Shaping a minibinder for an MpsC domain

How can a small helical protein grip a surface that mixes oily side chains with polar groups? It must cover the first closely while leaving the second with hydrogen-bond partners. That is the problem posed by this mostly helical site on a cyanobacterial protein, the Na+-translocating membrane potential-generating system MpsC domain-containing protein. All structures and binding changes here are computed predictions, not observations.

Target sequence: MSYPTIGQLEREIAQRISALYYEQLGQRPSQVVCHFFDTELVISLEKSASPVEVTLISGGYENLAEQVRLFLDKIIKPQMQNLIEEIIGKPILDLMTNTNLATGRTGIIVVLRQLPEVRNPESIPKANWKNLTE

Starting binder, 64 residues: MSAVEEVLALLEEAEEEFPDDEEFRRILREFRRQVEAPKNPENMAPAILFAVEVALEMRRARRQ

Here is the predicted structure of the unmutated complex.
């Protein structure tokens, strides 16, 4: 089987992350968007707060909802890391996440050692670091 | 006992302890519905259990 395009890879990652949230947290984000930039993968989720977090916020337990988020992130992050490594066929160096419970948005930055193997690697946006060092 | 059974037992205890606290009882009813949801109640039950345990401790402390 030939390598995917970068767009196919991004869509597969987004689809699998949406499924992961549904399977693990019982709630599917309303949108998951993934984009590679150089050796980083940026992932955005809308409506990613779990039902338990939404309930806590509605009851005035905002600080507890934040504690629940930390608990949930400890469960979901290793599974997300394994999922992404499986899809790209390479280990990741780091996975950083943060959720704004007030807006229901989650941001994820994945750091890679090397670019994924895709049919169209020139389509992956790059940082222009060479111009900055001159 | 299963994690779902633990949540339900704790919710029953909390409901009995706060019979007239309509605000808190709404929260407990929502947690009950969530742990009884058909998709994956056993997977979410530990997070719900943690939430109920801490919310209950906070509600108890508020009486003092």
């Amino acid at each position: 089987m030939s390598y995917p395009t970068i767009g196919q890879l991004e869509r597969e990652i987004a689809q699998r992350i949406s499924a992961l949230y549904y399977e693990q947290l019982g709630q599917r984000p309303s949108q998951v968007v993934c984009h590679f930039f150089d050796t980083e993968l940026v992932i955005s989720l809308e409506k990613s707060a779990s039902p338990v977090e939404v309930t806590l916020i509605s009851g005035g337990y905002e600080n507890l909802a934040e504690q629940v988020r930390l608990f949930l992130d400890k469960i979901i992050k290793p599974q997300m890391q394994n999922l992404i490594e499986e899809i790209i066929g390479k280990p990741i160096l780091d996975l950083m996440t943060n959720t704004n419970l007030a807006t229901g948005r989650t941001g994820i930055i994945v750091v890679l050692r090397q670019l994924p193997e895709v049919r169209n690697p020139e389509s992956i946006p790059k940082a222009n670091w060479k111009n900055l060092t001159e | 006992m299963s994690a779902v059974e633990e949540v339900l037992a704790l919710l029953e205890e909390a409901e009995e302890e706060f019979p007239d606290d309509e605000e808190f009882r709404r929260i407990l009813r929502e947690f009950r519905r969530q742990v009884e949801a058909p998709k994956n109640p056993e997977n979410m039950a530990p997070a719900i259990l943690f939430a109920v345990e801490v919310a209950l401790e906070m509600r108890r402390a508020r009486r003092q």

The binder meets the target with its second and third helices and the loop between them. Each mutant is built on the template, the best design so far, and compared with it. Substituted positions always belong to the binder, and the residues they touch belong to the target.

1. The first mutant has N to H at position 43, in helix 3, where asparagine hydrogen-bonds to the side chain and backbone of target Q24. Can it out-bind the template? Yes, the prediction says it can. Histidine keeps the side-chain bond and also reaches target I75, while binder M44 gains contact with target V52. The ring plausibly suits a spot with both polar and oily neighbors. This mutant becomes the template.

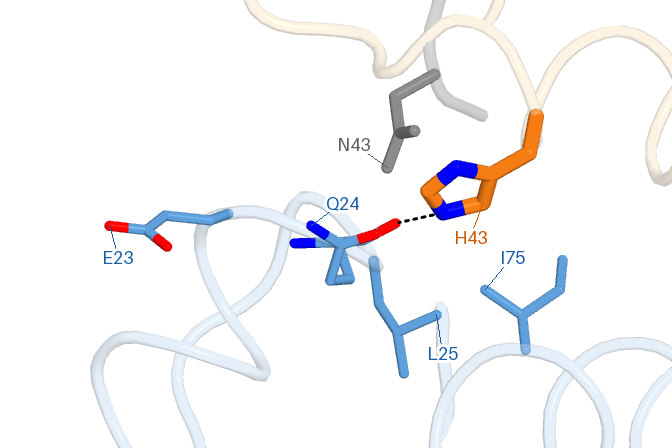
N to H at position 43 beside Q24 and I75, with the old side chain gray, the new one orange and target residues blue. These views use one predicted model apiece and draw its polar contacts as dashes; the description keeps to bonds found in a majority of the models.

2. Q34, in helix 2, rests on target P51 and hydrogen-bonds to its backbone and to T55. Is predicted binding better after Q to E at position 34, or not? Not. It is far worse, with no reliable binding arrangement. Glutamate has nearly the same shape, but probably fails because it cannot donate a hydrogen bond to a backbone carbonyl.

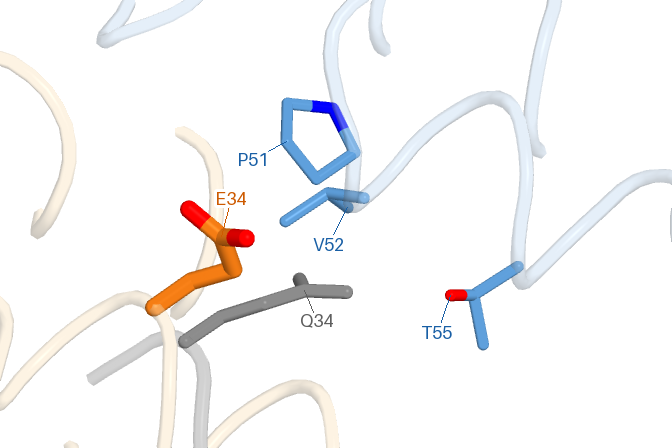
Q to E at position 34, with target P51, V52 and T55.

3. Next come I to W at position 27, F to V at 50 and R to W at 59. I27 touches target T55, G59 and Y61; F50 covers L64, Q67 and V68; R59 hydrogen-bonds to Y61. What do these substitutions do to modelled affinity? They lower it sharply, and the binder finds no convincing placement. Crowding at 27, lost coverage at 50 or a lost bond at 59 could each be responsible.

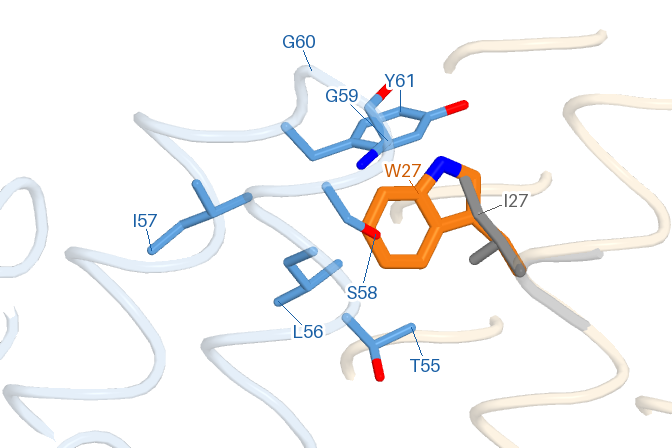
I to W at position 27, overlaid on the template's pose, near target T55, G59 and Y61.

4. This mutant combines E to S at position 30, Q to Y at 34 and K to M at 39. E30 lies against target T55, Q34 bonds to P51 and T55, and loop residue K39 bonds to Y22. What is the expected outcome? Probably much diminished binding, with no dependable complex. Losing the glutamine again is a plausible cause, though the other substitutions may contribute.

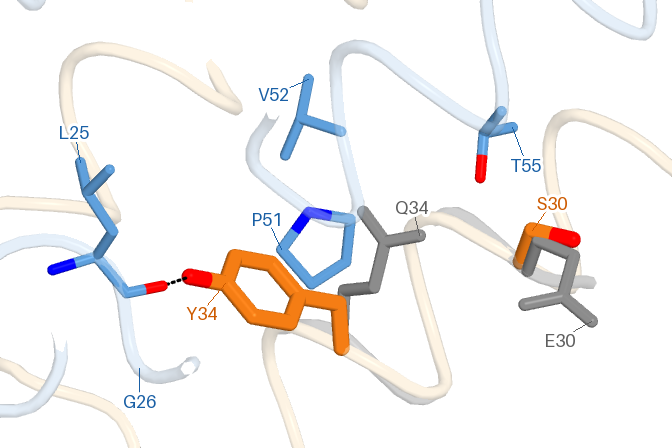
Q to Y at position 34 and E to S at 30, near target P51, V52 and T55.

5. A51, in helix 3, sits against target L56. Can a mutant with A to R at position 51 out-bind the template? No, it is predicted to fall far short. The binder adopts a different pose, where arginine forms a salt bridge with target E40 and touches V42, I109 and W129. A long, charged side chain probably cannot fit the original oily spot.

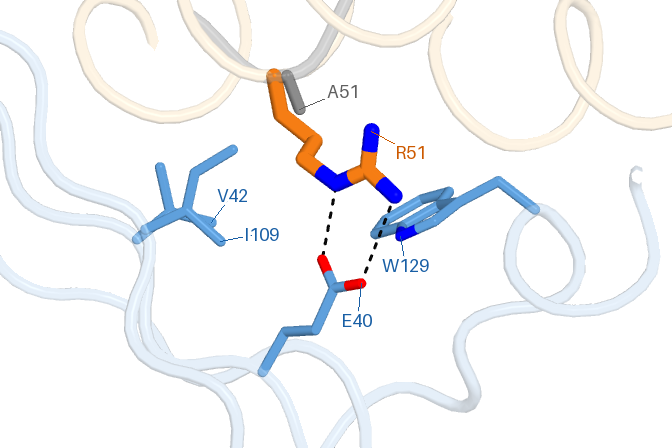
A to R at position 51, with the old binder overlaid on the new pose, near target E40, V42, I109 and W129.

6. Now take F to L at position 31, H to N at 43 and M to I at 44. F31 touches target V52, T55 and L56; H43 meets Q24 and I75; M44 touches L25, V52 and L72. Is computed binding better, or not? Not better; about unchanged. Position 31 loses L56, 43 loses I75 and 44 loses V52, while binder Q34 gains V52. The contacts do not explain the tie, and the template stays.

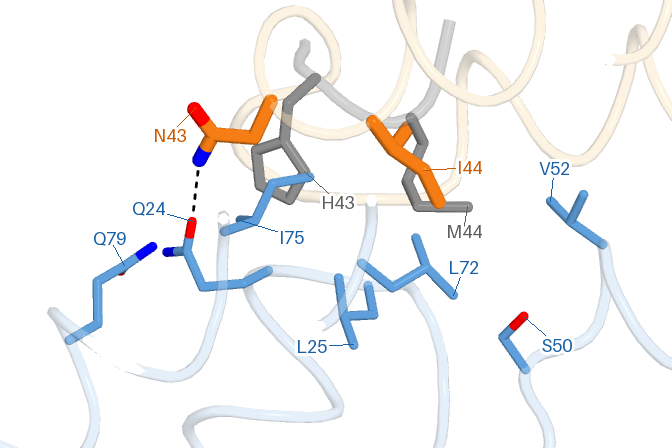
M to I at position 44 and H to N at 43, near target Q24, L25, L72 and I75.

7. With A to L at position 51, the alanine against target L56 gives way to a larger hydrophobic residue. What does that do to predicted affinity? It lowers it greatly, leaving no trustworthy pose. Since uncharged leucine fails as arginine does, the likely obstacle is size.

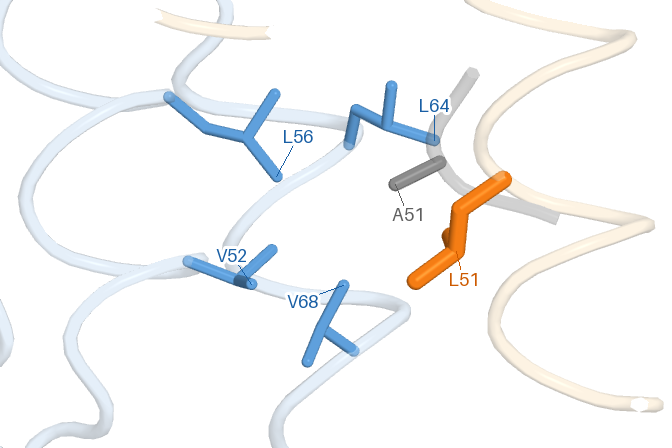
A to L at position 51, among target V52, L56, L64 and V68.

8. Consider I to L at position 27 with M to S at 44. I27 contacts target T55, G59 and Y61, and M44 contacts L25, V52 and L72. What outcome should we expect? Probably much weaker binding; the model cannot place the binder with confidence. Small, polar serine may leave an oily patch uncovered, though the reshaping at 27 could matter too.

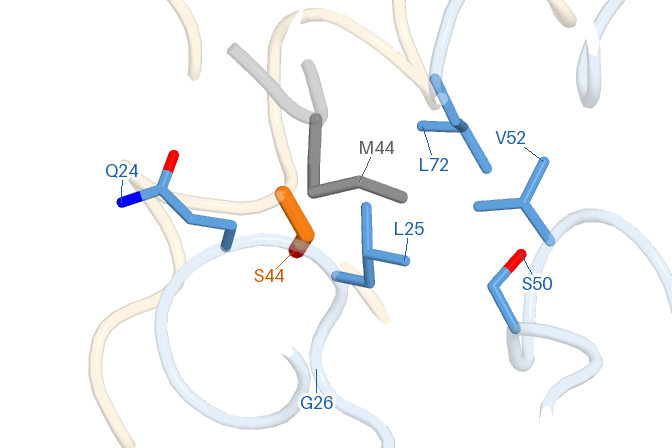
M to S at position 44, near target L25, V52 and L72.

9. Here the substitutions are E to N at position 30, F to I at 31 and A to V at 55. The old residues touch target T55, the V52/T55/L56 patch and Y61, respectively. Can this mutant beat the template? No, it falls far short in the prediction, without a credible pose. Isoleucine and valine branch close to the backbone and may crowd the interface, but no single cause is isolated.

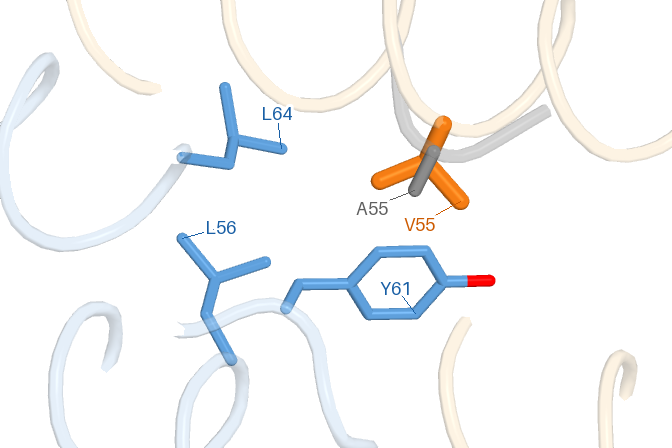
A to V at position 55, near target L56, Y61 and L64.

10. F50 lays its ring across target L64, Q67 and V68. Is modelled binding better after F to R at position 50, or not? Not. It is much worse, and no arrangement is convincing. Arginine could in principle bond to Q67, but its charge is probably a poor cover for the leucine and valine.

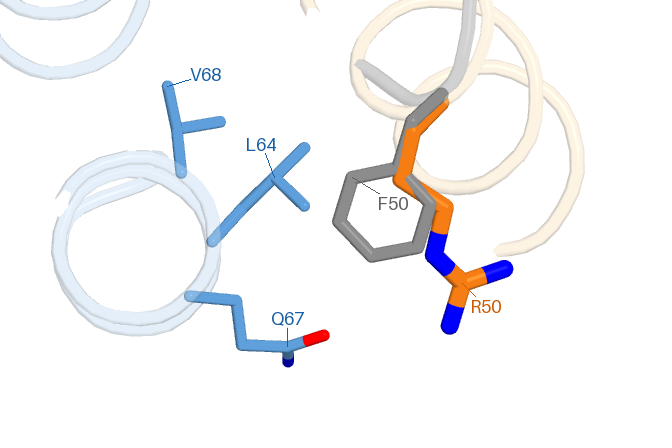
F to R at position 50, with target L64, Q67 and V68.

11. This mutant pairs E to H at position 30, which touches target T55, with P to Y at 41, which touches E23 and Q24. What happens to computed affinity? It drops steeply, and the binder's placement becomes uncertain. Proline may help set the start of helix 3, or either new ring may fit badly.

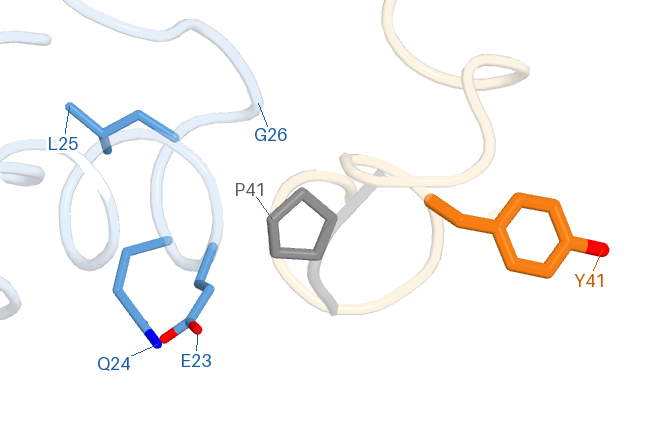
P to Y at position 41, overlaid on the template's pose, near target E23 and Q24.

12. Helix 3 receives I to Y at position 48, against target V52, and M to I at 58, against Y61. What is the expected outcome? Probably improved binding. Both new residues keep the same partners, while binder R26, M44 and A51 lose contacts with the S58 backbone, V52 and L56, respectively. A closer fit is possible, but the contacts do not account for the gain. Both substitutions enter the template.

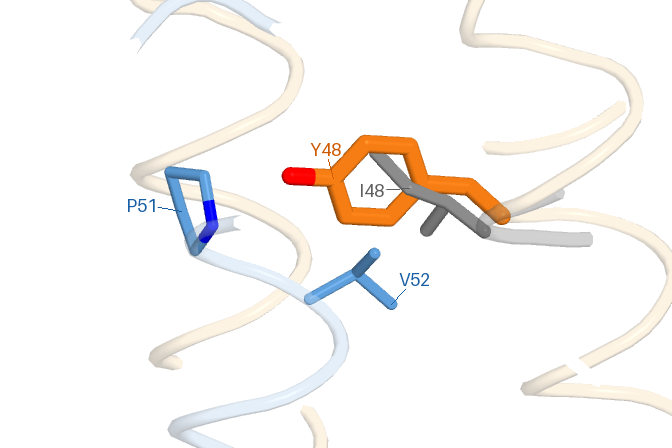
I to Y at position 48, beside target P51 and V52.

13. Next are Q to E at position 34, P to G at 41 and A to V at 51. Q34 bonds to target P51 and T55, P41 now touches Q24 and G26, and A51 only grazes V52, L56, L64 and V68. Can this mutant out-bind the new template? No, it is predicted to fall far below it, with no reliable pose. The glutamate, already damaging alone, may be explanation enough.

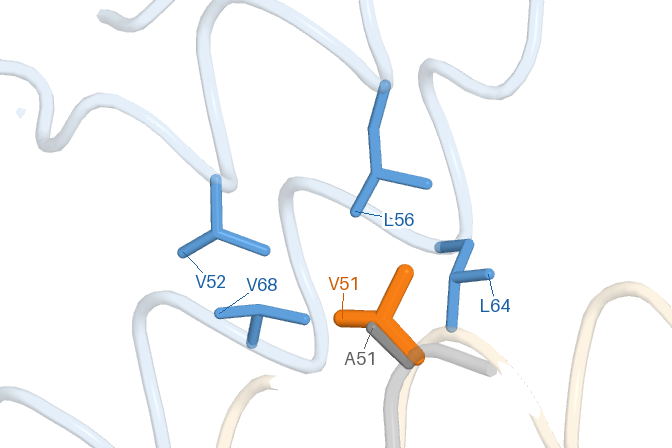
A to V at position 51, overlaid on the template's pose, among target V52, L56, L64 and V68.

14. I58 leans on target Y61, and I to V at position 58 removes a single carbon. Is predicted binding better, or not? Not. It is far worse. Valine makes no lasting contact with the target, apparently too short to reach the ring that both methionine and isoleucine touch.

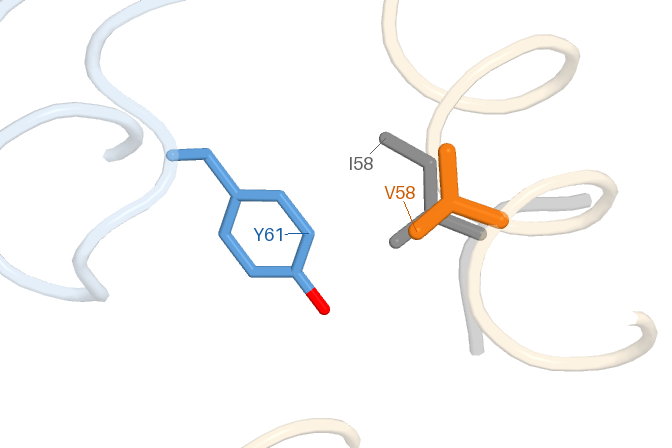
I to V at position 58, with target Y61.

15. Take I to S at position 27, F to L at 31 and A to I at 47. I27 touches target G59 and Y61, F31 covers V52, T55 and L56, and A47 meets F71. What does this do to modelled affinity? It lowers it greatly, and no dependable complex emerges. Leucine at 31 has already appeared in a tie, so suspicion falls more on the lost hydrophobic bulk at 27 or the added bulk at 47.

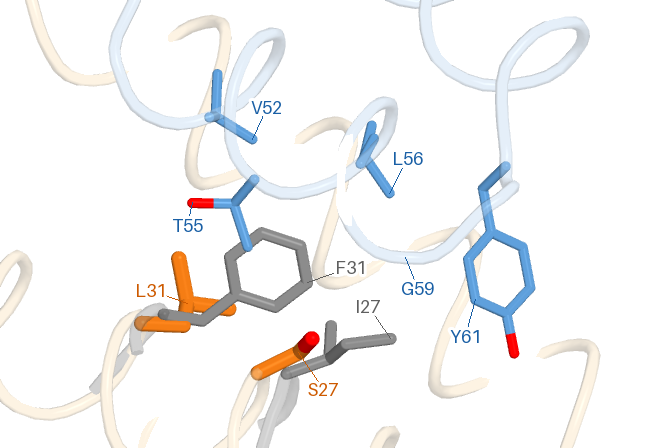
F to L at position 31 and I to S at 27, overlaid on the template's pose, near target T55, L56, G59 and Y61.

16. This mutant has E to R at position 30, beside target T55, and Q to M at 34, which bonds to P51 and T55. What outcome is expected? Probably far weaker binding, with the pose left in doubt. Methionine resembles glutamine in length but lacks its amide, a likely cause, although the charge reversal at 30 may also hurt.

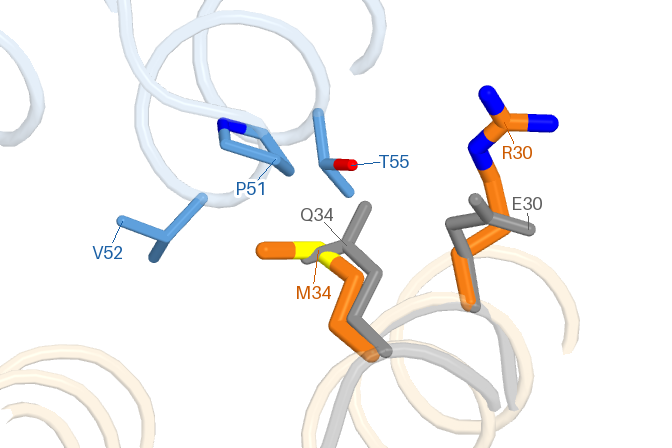
Q to M at position 34 and E to R at 30, overlaid on the template's pose, near target P51, V52 and T55.

17. Now come P to S at position 41, which touches target Q24 and G26, and R to H at 59, which hydrogen-bonds to Y61. Can this pair outdo the template? No, its predicted binding falls short. Serine has no consistent contact and histidine only brushes Y61. Binder H43 also loses its bonds to Q24, and F50 its contact with L64, suggesting that helix 3 loosens along its length.

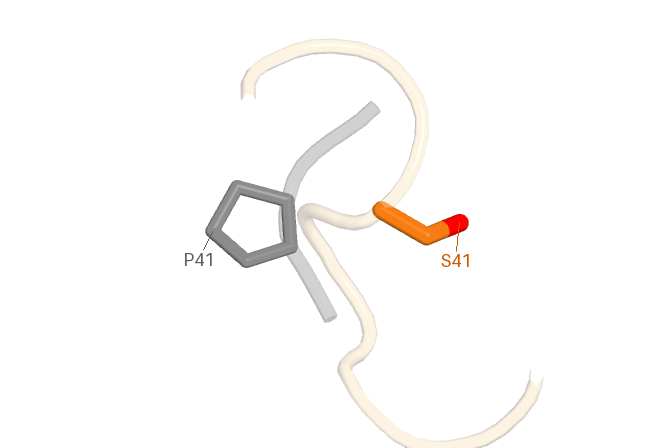
P to S at position 41, with the old binder overlaid on the new pose and no target residue close enough to draw.

18. This mutant carries V to T at position 7, F to L at 31 and A to I at 47. V7, in helix 1, has no persistent target contact; F31 covers target V52, T55 and L56; A47 meets F71. Is computed binding better, or not? Better, yes, and by a lot. Isoleucine spans target V68 and F71, leucine keeps only T55, and threonine still has no steady partner. Binder R26 and Q34 gain bonds to the backbones of S58 and V52. Fuller packing at 47 may help, though no substitution is isolated. Mutant 15 shares the changes at 31 and 47, so its serine at 27 now looks the likely culprit. All three substitutions are kept.

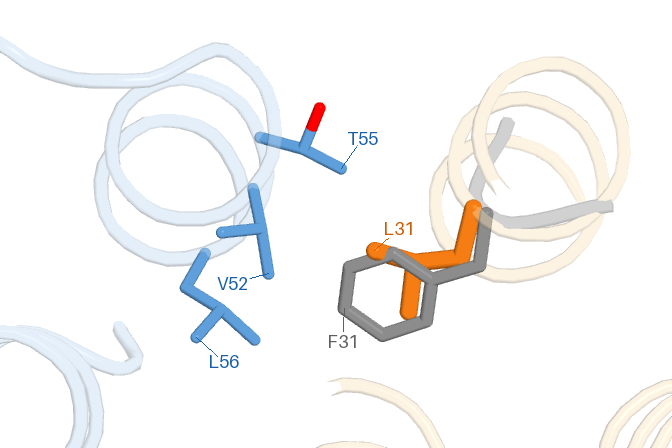
F to L at position 31, near target V52, T55 and L56.

Mutant 18 is the best design overall, with a confidently modelled interface and far better predicted binding than the start. It carries T7, L31, H43, I47, Y48 and I58.

Final sequence: MSAVEETLALLEEAEEEFPDDEEFRRILRELRRQVEAPKNPEHMAPIYLFAVEVALEIRRARRQ

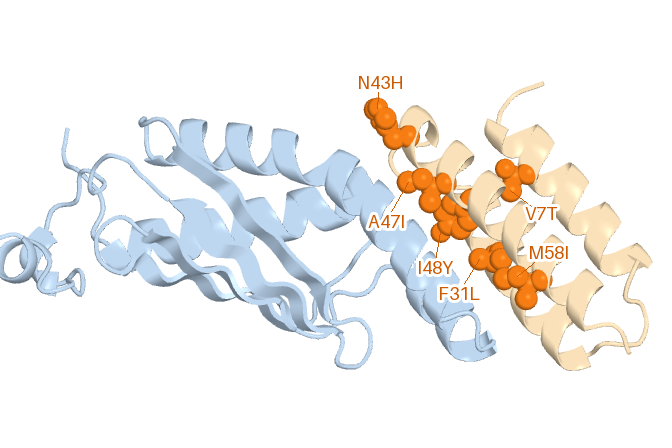
The final complex, with the target pale blue, the binder pale orange and side chains that differ from the start as orange spheres.

So what does this target want? The predictions favor a hydrophobic binder face with well-placed hydrogen bonds. Helix 3 supplies M44 against target L25 and L72, I47 against V68 and F71, Y48 against V52, and F50 against L64, Q67 and F71. Binder H43 ends up touching target I75, while binder N40 bonds to Q24. Target Y61 is best served by a hydrophobic residue with enough reach at 58 and, less certainly, by arginine at 59. In helix 2, the predictions favor glutamine at 34, bonding to target T55 and the P51 and V52 backbone, and probably isoleucine at 27, over T55 and G59.

The clearest things to avoid, each predicted to be costly alone, are glutamate at 34, charged arginine at 50, anything much larger than alanine at 51, and a residue as short as valine at 58. Replacing E30 or P41 also fares poorly, but only ever alongside other substitutions, so those warnings are weaker.